# Mutational analysis of a nanobody designed against FlgA

The starting design is a nanobody (VHH) modelled with all three complementarity-determining regions (CDRs) against FlgA, the flagella basal body P-ring formation protein of Ignavibacteriota. Every structure and effect described here is a computed prediction, not a measurement.

Target sequence: MICLLSILIGFFTVQNNSLDLQLKKHLNAQFSDYAKYEYQIVQAPRSYSRIEINSEKKSRLSKNYLYVPVKIYDSKKILSLSLLTLRVKLYKKVMVATKDISRSEILNTAFFEEKLDDVSMYEGRTVSSENDLRNLRSRVLIKSGSILTVDAIEPVPVIFKGDKVTLHTGKTGVDVAVDVIARQDGCVGDVISVYSSGSKLFKGKIIDKTTIKLVE

Starting design: EVQLVESGGGVVQPGGSLRLSCAASGFSFILYNMYWYRQAAGIERELIASITNDGRTKYVDSVKGRFTISRDNSENTMYLQMNSLRAEDTGLYYCTADLWRPSRSDDDDDHDYWGQGTLVTVSS

Backbone model:
Amino acid sequence: MICLLSILIGFFTVQNNSLDLQLKKHLNAQFSDYAKYEYQIVQAPRSYSRIEINSEKKSRLSKNYLYVPVKIYDSKKILSLSLLTLRVKLYKKVMVATKDISRSEILNTAFFEEKLDDVSMYEGRTVSSENDLRNLRSRVLIKSGSILTVDAIEPVPVIFKGDKVTLHTGKTGVDVAVDVIARQDGCVGDVISVYSSGSKLFKGKIIDKTTIKLVE
Amino acid sequence: EVQLVESGGGVVQPGGSLRLSCAASGFSFILYNMYWYRQAAGIERELIASITNDGRTKYVDSVKGRFTISRDNSENTMYLQMNSLRAEDTGLYYCTADLWRPSRSDDDDDHDYWGQGTLVTVSS
């Protein structure tokens, strides 16, 4: 229902000029890393004659809610500490898929368009054109129209299932090397299963595209 | 080729400040958790601060409130702001990187990539 919003807009422009100016100054500083922001006061102290932002305390952001410490004064100028609750939209450049991208498909910047969008619910997990997308593949199906997040992507493996690699079984200086076959895709640092020709399974930590180190 | 290059170390008086930087290249920075380790002479290196790929931070108690880890994903760089430095903060500071893995648990000292370190000396 829009009636309440209409009343607040009219009242807001007359009664809240000082608070609005204080909020704009505060939010411009708090959200300087965003292209733009929007806010709506969703909870405020009920009764006061004067309200000021408490610049001695930091506002706390929790997803799309910002809790702003304030000082309020009653008609006798007695100070109380309270909060404003704002609902915010915080805008940054994001990458939006222009097609469905299959699981394990190598990413191409041409699959995305750059868009300015509200990222307040993404907690820093969105990707922009400024991020390096080279040598990445999808971790899941990425639907057309969705915002690219770090959760949906992974590096292209350096070792693929079926690759022949060298397993090193000892420390530097005393080392036994065995040719093995990878059972899993993996990136540097992954522990994968491998097997020797016609024999046992081993686990190895990936060092580079040809080398793994035995893990007990 | 993967590189982690630390800078910003130096000699500083107790109570002073330094800002360390770690420039990363050769991997997709946004997918990696980043870490600072410290090694004093004759002591095992210790994890002192971490920042996840999405910006969540953790600190050991000895540096909480004095050190701040941060990252700039557009510049592929991690930082460590060190304030209120003490003599016991002297050591070699290493930048490390580990690929974020949903269910993988690994040792603290077994990260994917390690820098060569930058020396911090706190002396009066």
């Amino acid at each position: 229902m829009i009636c309440l919003l209409s009343i607040l807009i009219g009242f807001f422009t007359v009664q809240n000029n000082s608070l609005d100016l204080q909020l704009k100054k505060h939010l411009n500083a708090q959200f300087s890393d965003y292209a733009k922001y929007e806010y709506q006061i969703v909870q405020a102290p009920r009764s006061y004659s004067r309200i000021e932002i408490n610049s001695e305390k930091k506002s706390r952001l929790s997803k799309n809610y910002l809790y702003v410490p304030v000082k309020i004064y009653d008609s006798k100028k007695i100070l109380s500490l309270s909060l404003l609750t704002l609902r915010v939209k915080l805008y940054k450049k994001v990458m939006v898929a222009t097609k469905d991208i299959s699981r394990s498909e190598i990413l191409n910047t041409a699959f995305f368009e750059e868009k300015l969008d509200d990222v307040s619910m993404y907690e820093g997990r969105t990707v922009s054109s400024e991020n390096d997308l080279r040598n990445l593949r999808s971790r899941v199906l990425i639907k057309s129209g969705s915002i690219l997040t770090v959760d949906a992507i992974e590096p292209v493996p350096v070792i693929f299932k079926g690759d022949k690699v060298t397993l090193h079984t000892g420390k530097t200086g005393v080392d036994v090397a065995v040719d093995v076959i990878a059972r899993q895709d993996g990136c540097v640092g992954d522990v994968i299963s491998v097997y020797s020709s016609g024999s046992k399974l081993f686990k190895g930590k990936i060092i580079d595209k040809t080398t793994i180190k035995l893990v007990e | 080729e993967v590189q982690l290059v630390e800078s910003g170390g130096g000699v500083v008086q107790p109570g002073g400040s330094l800002r360390l930087s770690c420039a990363a290249s050769g991997f997709s920075f946004i997918l990696y958790n980043m870490y600072w380790y410290r090694q004093a002479a004759g002591i095992e290196r210790e994890l002192i601060a971490s920042i996840t790929n999405d910006g969540r931070t953790k600190y050991v108690d000895s540096v909480k409130g004095r050190f701040t880890i941060s990252r700039d994903n557009s510049e592929n760089t991690m930082y460590l702001q060190m304030n209120s430095l003490r003599a016991e903060d002297t050591g070699l500071y290493y930048c490390t990187a580990d690929l974020w893995r949903p269910s993988r648990s690994d040792d603290d000292d077994d990260h994917d990539y390690w820098g060569q370190g930058t020396l911090v000396t706190v002396s009066s």

Numbering is sequential along each chain and follows no antibody scheme. In CDR1, Ser28, Ile30 and Leu31 meet a largely hydrophobic FlgA surface that includes Val127, Leu136, Val150 and Ile153, with framework residues Asn73 and Ser74 touching its edge. In CDR2, Asp54 pairs with FlgA Arg125. CDR3 reaches across the target's Pro155, Cys187 and Val188 and forms salt bridges with its Asp190 and Lys205.

## 1. Valine in place of Leu31, aspartate in place of Leu99

This double mutation seems to hurt predicted binding badly. In the current lead, Leu31 rests against FlgA Val150, Ile153, Glu154 and Pro155, and Leu99 against Pro155 and Cys187. The mutant cannot be placed reliably on the target. Valine shortens one hydrophobic side chain and aspartate replaces the other with a charge, so either could be responsible.

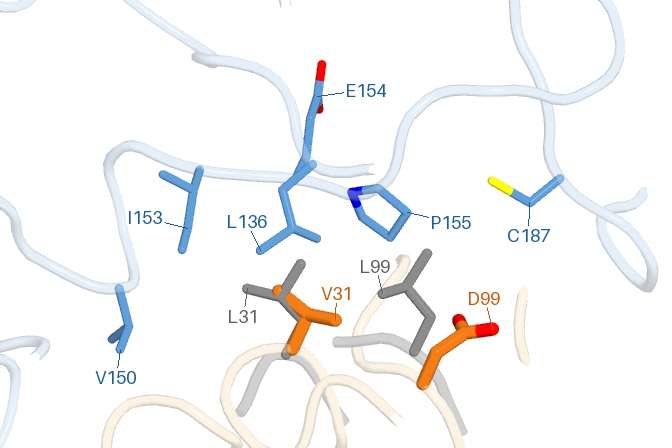
Valine and aspartate (orange) in place of Leu31 and Leu99 (gray), with FlgA Val150, Ile153, Pro155 and Cys187 (blue). Only one of the repeated predictions is pictured each time, with dashes for its possible hydrogen bonds; the text counts only contacts that most of the models share.

## 2. Proline in place of Ile30

Compared with the current lead, the proline mutant shows a large loss of predicted affinity. Ile30 lies against FlgA Val127, Asn131 and Val150, whereas the mutant has no dependable binding mode. Proline restricts the backbone and lacks an amide hydrogen, so it may distort CDR1 as well as reduce hydrophobic contact.

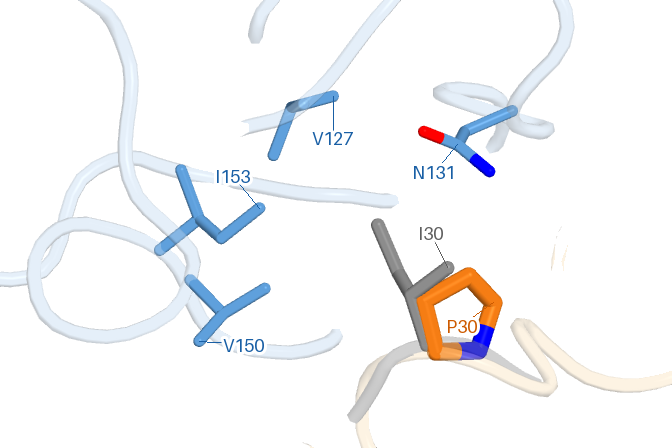
Proline in place of Ile30, superimposed on the earlier design's pose, with FlgA Val127, Asn131 and Val150.

## 3. Tyrosine in place of Ser28

If we introduce tyrosine here, we expect looser binding. Ser28 hydrogen-bonds to the backbone of FlgA Arg134 and touches Leu136. Tyrosine contacts FlgA Asp132 and Leu136 but lacks that bond, and the binder's Asn73 and Ser74 lose their contacts. The ring may be too bulky for a site so near the target's backbone.

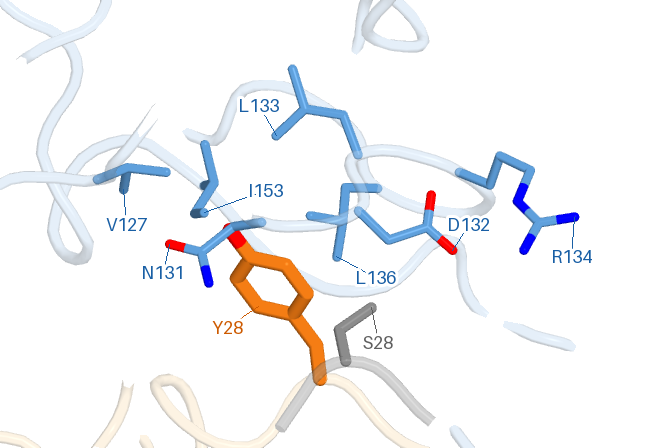
Tyrosine in place of Ser28, with FlgA Asp132, Arg134 and Leu136.

## 4. Aspartate in place of Trp100

The change to aspartate appears very damaging to modelled binding. Trp100 only grazes FlgA Arg139 and Asp151, yet the mutant yields no credible complex. Such light contacts do not explain the loss. The ring may support the shape of CDR3, or the new carboxylate may be repelled by Asp151.

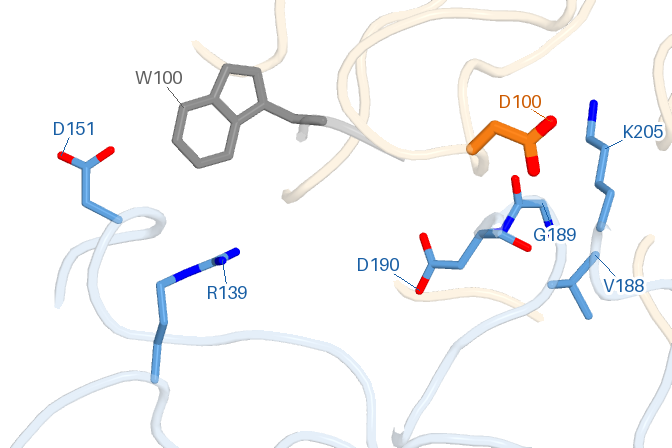
Aspartate in place of Trp100, superimposed on the earlier design's pose, with FlgA Arg139 and Asp151.

## 5. Aspartate in place of Ser28

Relative to the current lead, this mutant shows a steep fall in predicted affinity. Its placement is too uncertain to tell what becomes of serine's contacts with FlgA Arg134 and Leu136. Aspartate is small, so charge is the likelier problem: a carboxylate is a poor partner for either a leucine or a backbone carbonyl.

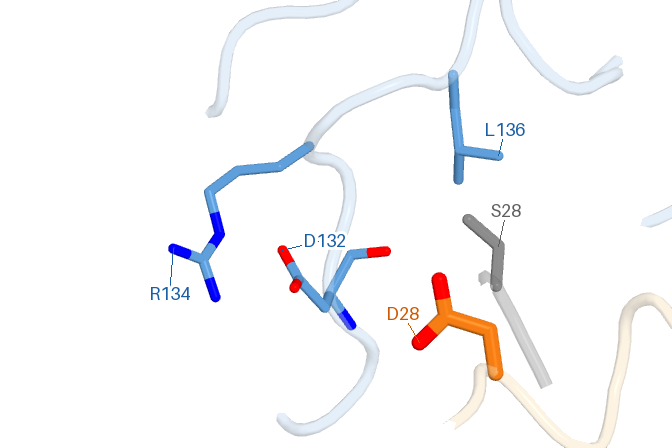
Aspartate in place of Ser28, with FlgA Asp132, Arg134 and Leu136.

## 6. Glutamate in place of Leu99

If we introduce glutamate, the prediction is for much looser binding. Leu99 covers FlgA Pro155 and Cys187, and no trustworthy arrangement emerges for the mutant. Burying a carboxylate on this nonpolar patch would probably strip it of water with little compensation.

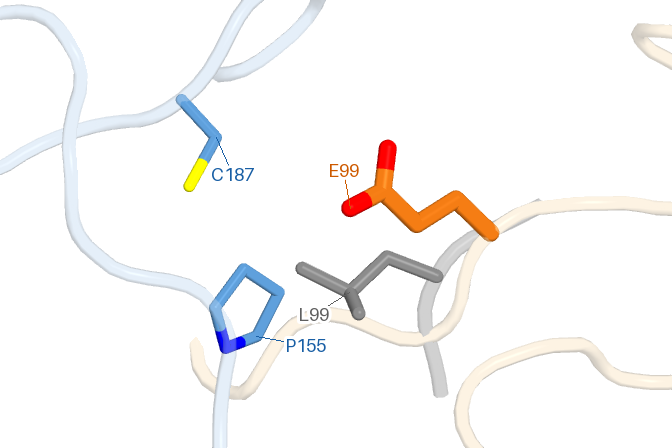
Glutamate in place of Leu99, with FlgA Pro155 and Cys187.

## 7. Leucine in place of Asp54

The leucine mutation seems to do little to predicted binding and is not kept. Leucine still lies against FlgA Arg125 but cannot form aspartate's salt bridge, while the binder's Arg101 gains packing against FlgA Asp190. Either the bridge contributes little, or other small gains offset its loss.

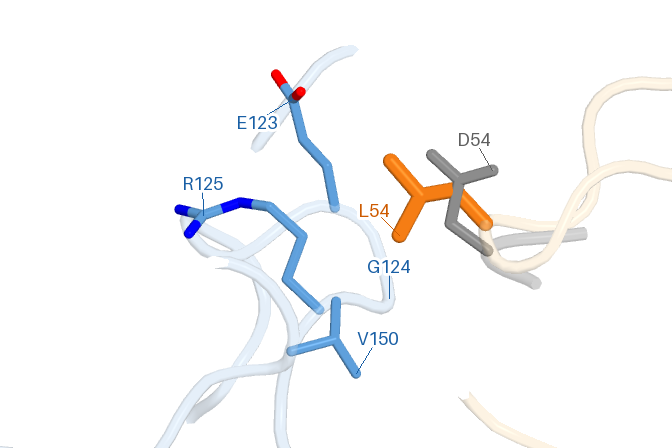
Leucine in place of Asp54, with FlgA Glu123, Gly124 and Arg125.

## 8. Valine in place of Leu99

Against the current lead, the binder carrying valine shows a large loss of computed affinity. Although valine is hydrophobic, the mutant has no well-defined position on the target. Its shorter, β-branched side chain may fail to reach FlgA Pro155 and Cys187. Together with the glutamate result, this suggests that both the shape and the nonpolar character of leucine matter.

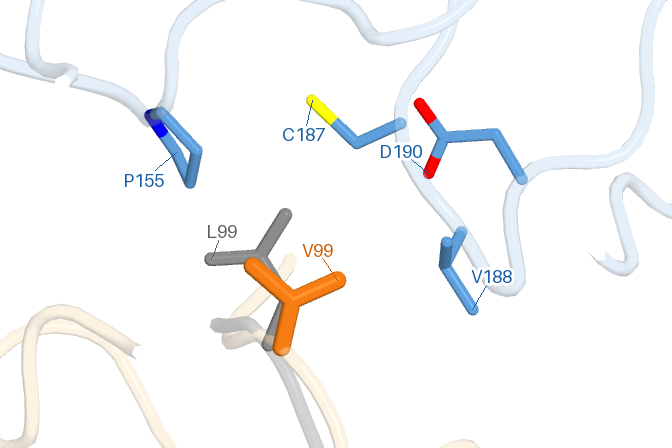
Valine in place of Leu99, with FlgA Pro155, Cys187 and Val188.

## 9. Threonine in place of Ser28

If we introduce threonine, predicted binding holds steady, and serine stays. Threonine keeps the contact with FlgA Leu136 and hydrogen-bonds to the backbone of Asp132 instead of Arg134. The binder's Asn73 and Ser74 disengage, as they do with tyrosine, so that loss alone is unlikely to explain tyrosine's penalty. A small hydroxyl-bearing residue appears to suit this site.

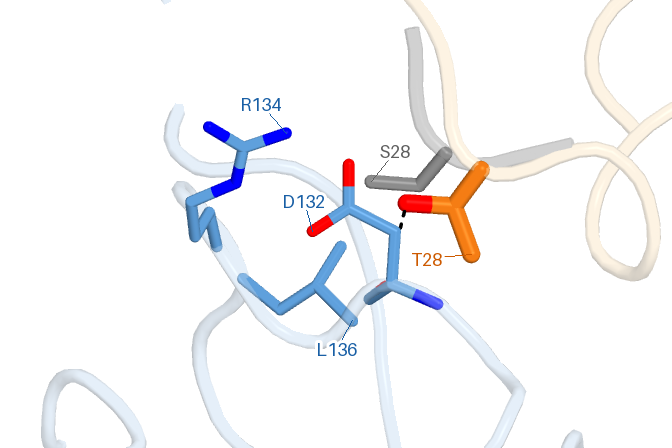
Threonine in place of Ser28, with FlgA Asp132, Arg134 and Leu136.

## 10. Tyrosine in place of Trp100

This mutation seems neutral for modelled binding, and the current lead stands. Tyrosine gives up tryptophan's faint contacts with FlgA Arg139 and Asp151, and the binder's Asn73 loses its hydrogen bond to FlgA Asn131. That tyrosine is tolerated where aspartate is not suggests that an aromatic or uncharged residue matters more here than direct contact.

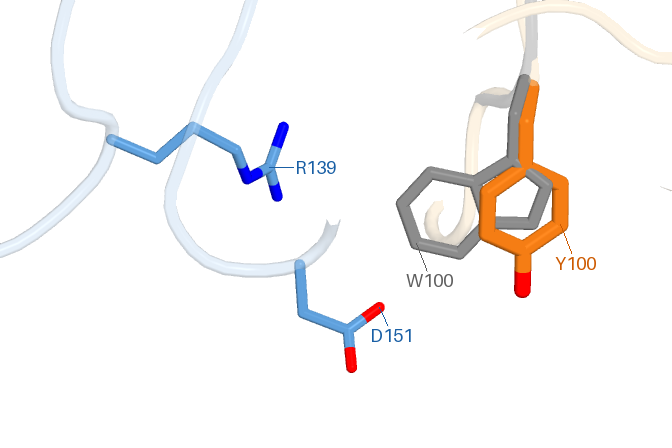
Tyrosine in place of Trp100, with FlgA Arg139 and Asp151.

## 11. Tyrosine in place of Leu31, aspartate in place of Trp100

Compared with the current lead, the double mutant shows far lower predicted affinity. No reliable complex is obtained. Tyrosine might crowd the site that Leu31 occupies beside FlgA Val150, Ile153 and Pro155, but aspartate at position 100 is highly damaging alone, so tyrosine's own effect cannot be judged.

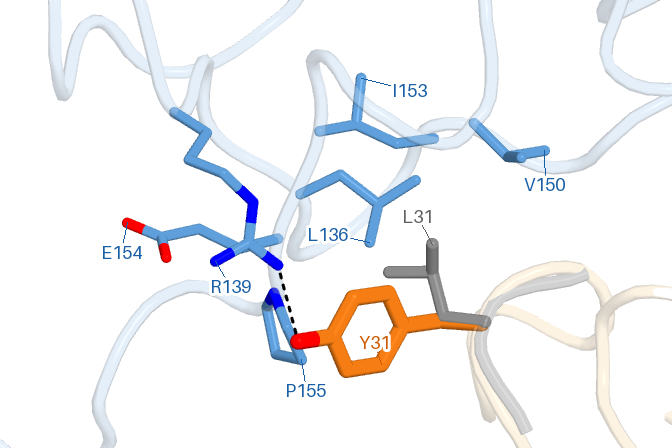
Tyrosine in place of Leu31, with FlgA Val150, Ile153, Glu154 and Pro155.

## 12. Glycine in place of Ser103

If we introduce glycine, we expect tighter binding, and this mutant becomes the current lead. Neither serine nor glycine makes lasting contact with the target, but their neighbours gain some. Arg101 forms a salt bridge with FlgA Glu154, and Arg104 settles against FlgA Gly189 and pairs with Asp190, although the binder's Asn73 loses its hydrogen bond. Glycine's backbone freedom plausibly lets CDR3 turn its arginines toward these acidic residues.

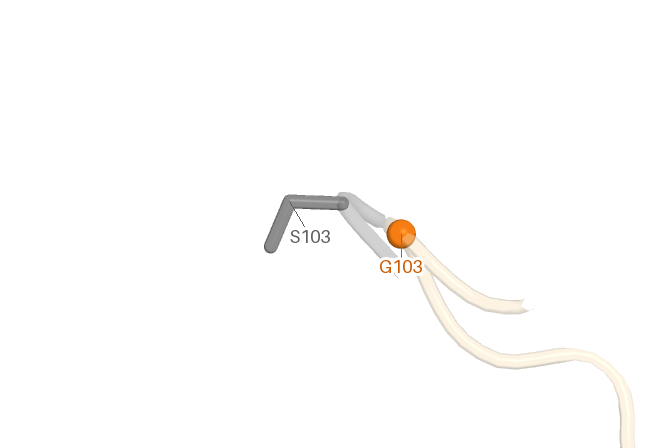
Glycine in place of Ser103, with no FlgA residue near enough to be drawn.

## 13. Phenylalanine in place of Ile30, serine in place of Asp98

The paired change seems to help predicted binding, and both mutations are carried forward. In the glycine-bearing lead, Ile30 touches FlgA Val127 and Asn131; phenylalanine also reaches Leu136, Val150 and Ile153. Position 98 has no persistent target contact before or after.

Elsewhere, Leu31 gains contact with FlgA Leu136, Trp100 with FlgA Val150, and Arg101 bonds to the backbone of FlgA Val188, while the arginine contacts gained with glycine disappear. Fuller coverage of the hydrophobic patch is a plausible explanation, but neither mutation is tested alone.

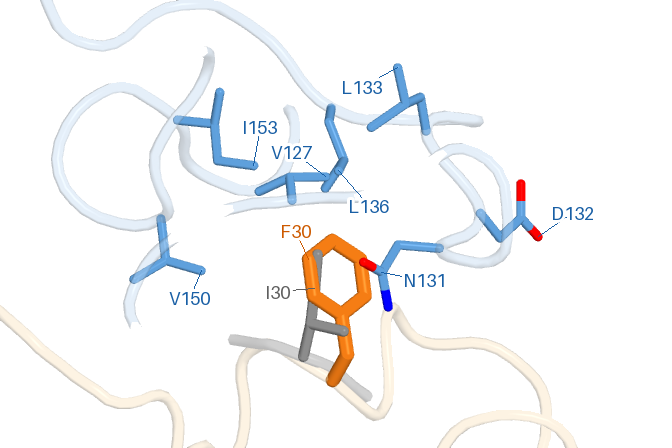
Phenylalanine in place of Ile30, with FlgA Val127, Asn131, Leu136, Val150 and Ile153.

## 14. Isoleucine in place of Ser28

Relative to the current lead, the isoleucine mutant shows a loss of predicted affinity and is set aside. Ser28 now only brushes FlgA Arg134 and Leu136. Isoleucine lies against the target's Asn135, Leu136 and Pro155, but the binder's Leu31 loses its contact with Leu136. The larger side chain may compete with its neighbour for the same surface.

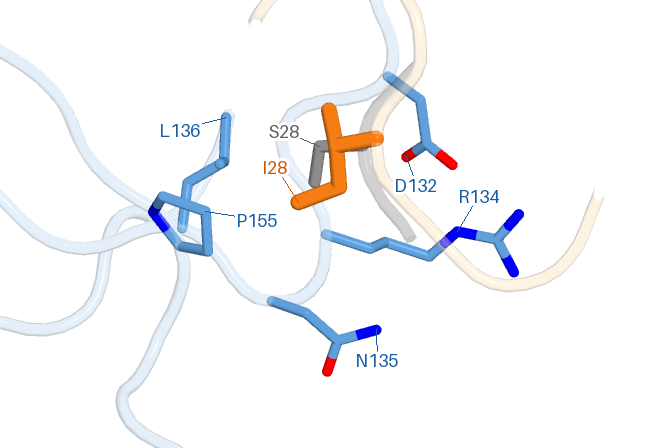
Isoleucine in place of Ser28, with FlgA Asn135, Leu136 and Pro155.

## 15. Asparagine in place of Asp54

If we introduce asparagine, modelled binding tightens, and the mutation is kept. By this stage Asp54 has no salt bridge to FlgA Arg125 and only skims Glu123 and Gly124. Asparagine hydrogen-bonds to the Glu123 backbone and rests against Gly124 and Arg125, while the binder's Asn53 also bonds to Arg125. The amide can donate a hydrogen bond, which may explain a benefit not seen with leucine, although leucine is tested in an earlier background.

In CDR3, Arg101 regains its bridge to FlgA Glu154, Arg104 takes over the bond to FlgA Val188, and Pro102 loses contact with FlgA Arg139.

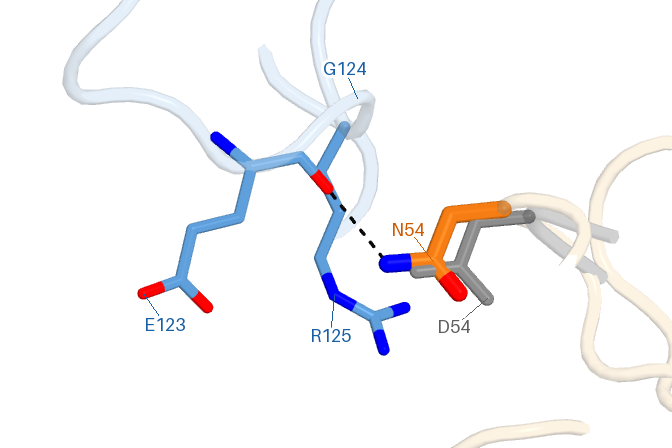
Asparagine in place of Asp54, with FlgA Glu123, Gly124 and Arg125.

## The resulting design and what FlgA favors

The best design overall has phenylalanine in place of Ile30, asparagine in place of Asp54, serine in place of Asp98 and glycine in place of Ser103. It is predicted to bind far better than the starting design, with a confidently modelled interface.

Final design: EVQLVESGGGVVQPGGSLRLSCAASGFSFFLYNMYWYRQAAGIERELIASITNNGRTKYVDSVKGRFTISRDNSENTMYLQMNSLRAEDTGLYYCTASLWRPGRSDDDDDHDYWGQGTLVTVSS

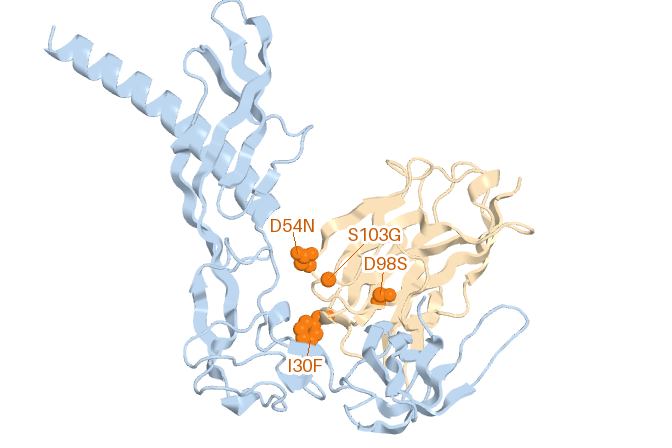
The final complex, with FlgA in pale blue, the nanobody in pale orange and the mutated side chains as orange spheres.

The predictions favor a hydrophobic centre, with the binder's Phe30 and Leu31 covering FlgA Leu136, Val150 and Ile153, and Leu99 on FlgA Pro155 and Cys187. Position 100 suits an aromatic residue, with tryptophan ultimately resting against the target's Arg125, Val150 and Asp151.

Around this centre, they favor neutral amides at binder positions 53 and 54 facing FlgA Glu123 to Arg125, and a flexible Gly103 between arginines that engage FlgA Glu154 and Asp190. The binder's Asp110 pairs with FlgA Lys205, and Asp112 and Tyr113 touch FlgA Val188, though these positions are untested.

Position 28 fares best with serine or threonine. The predictions argue against bulky residues there, against negative charge at positions 28, 99 and 100, against proline at position 30, and against shortening Leu99.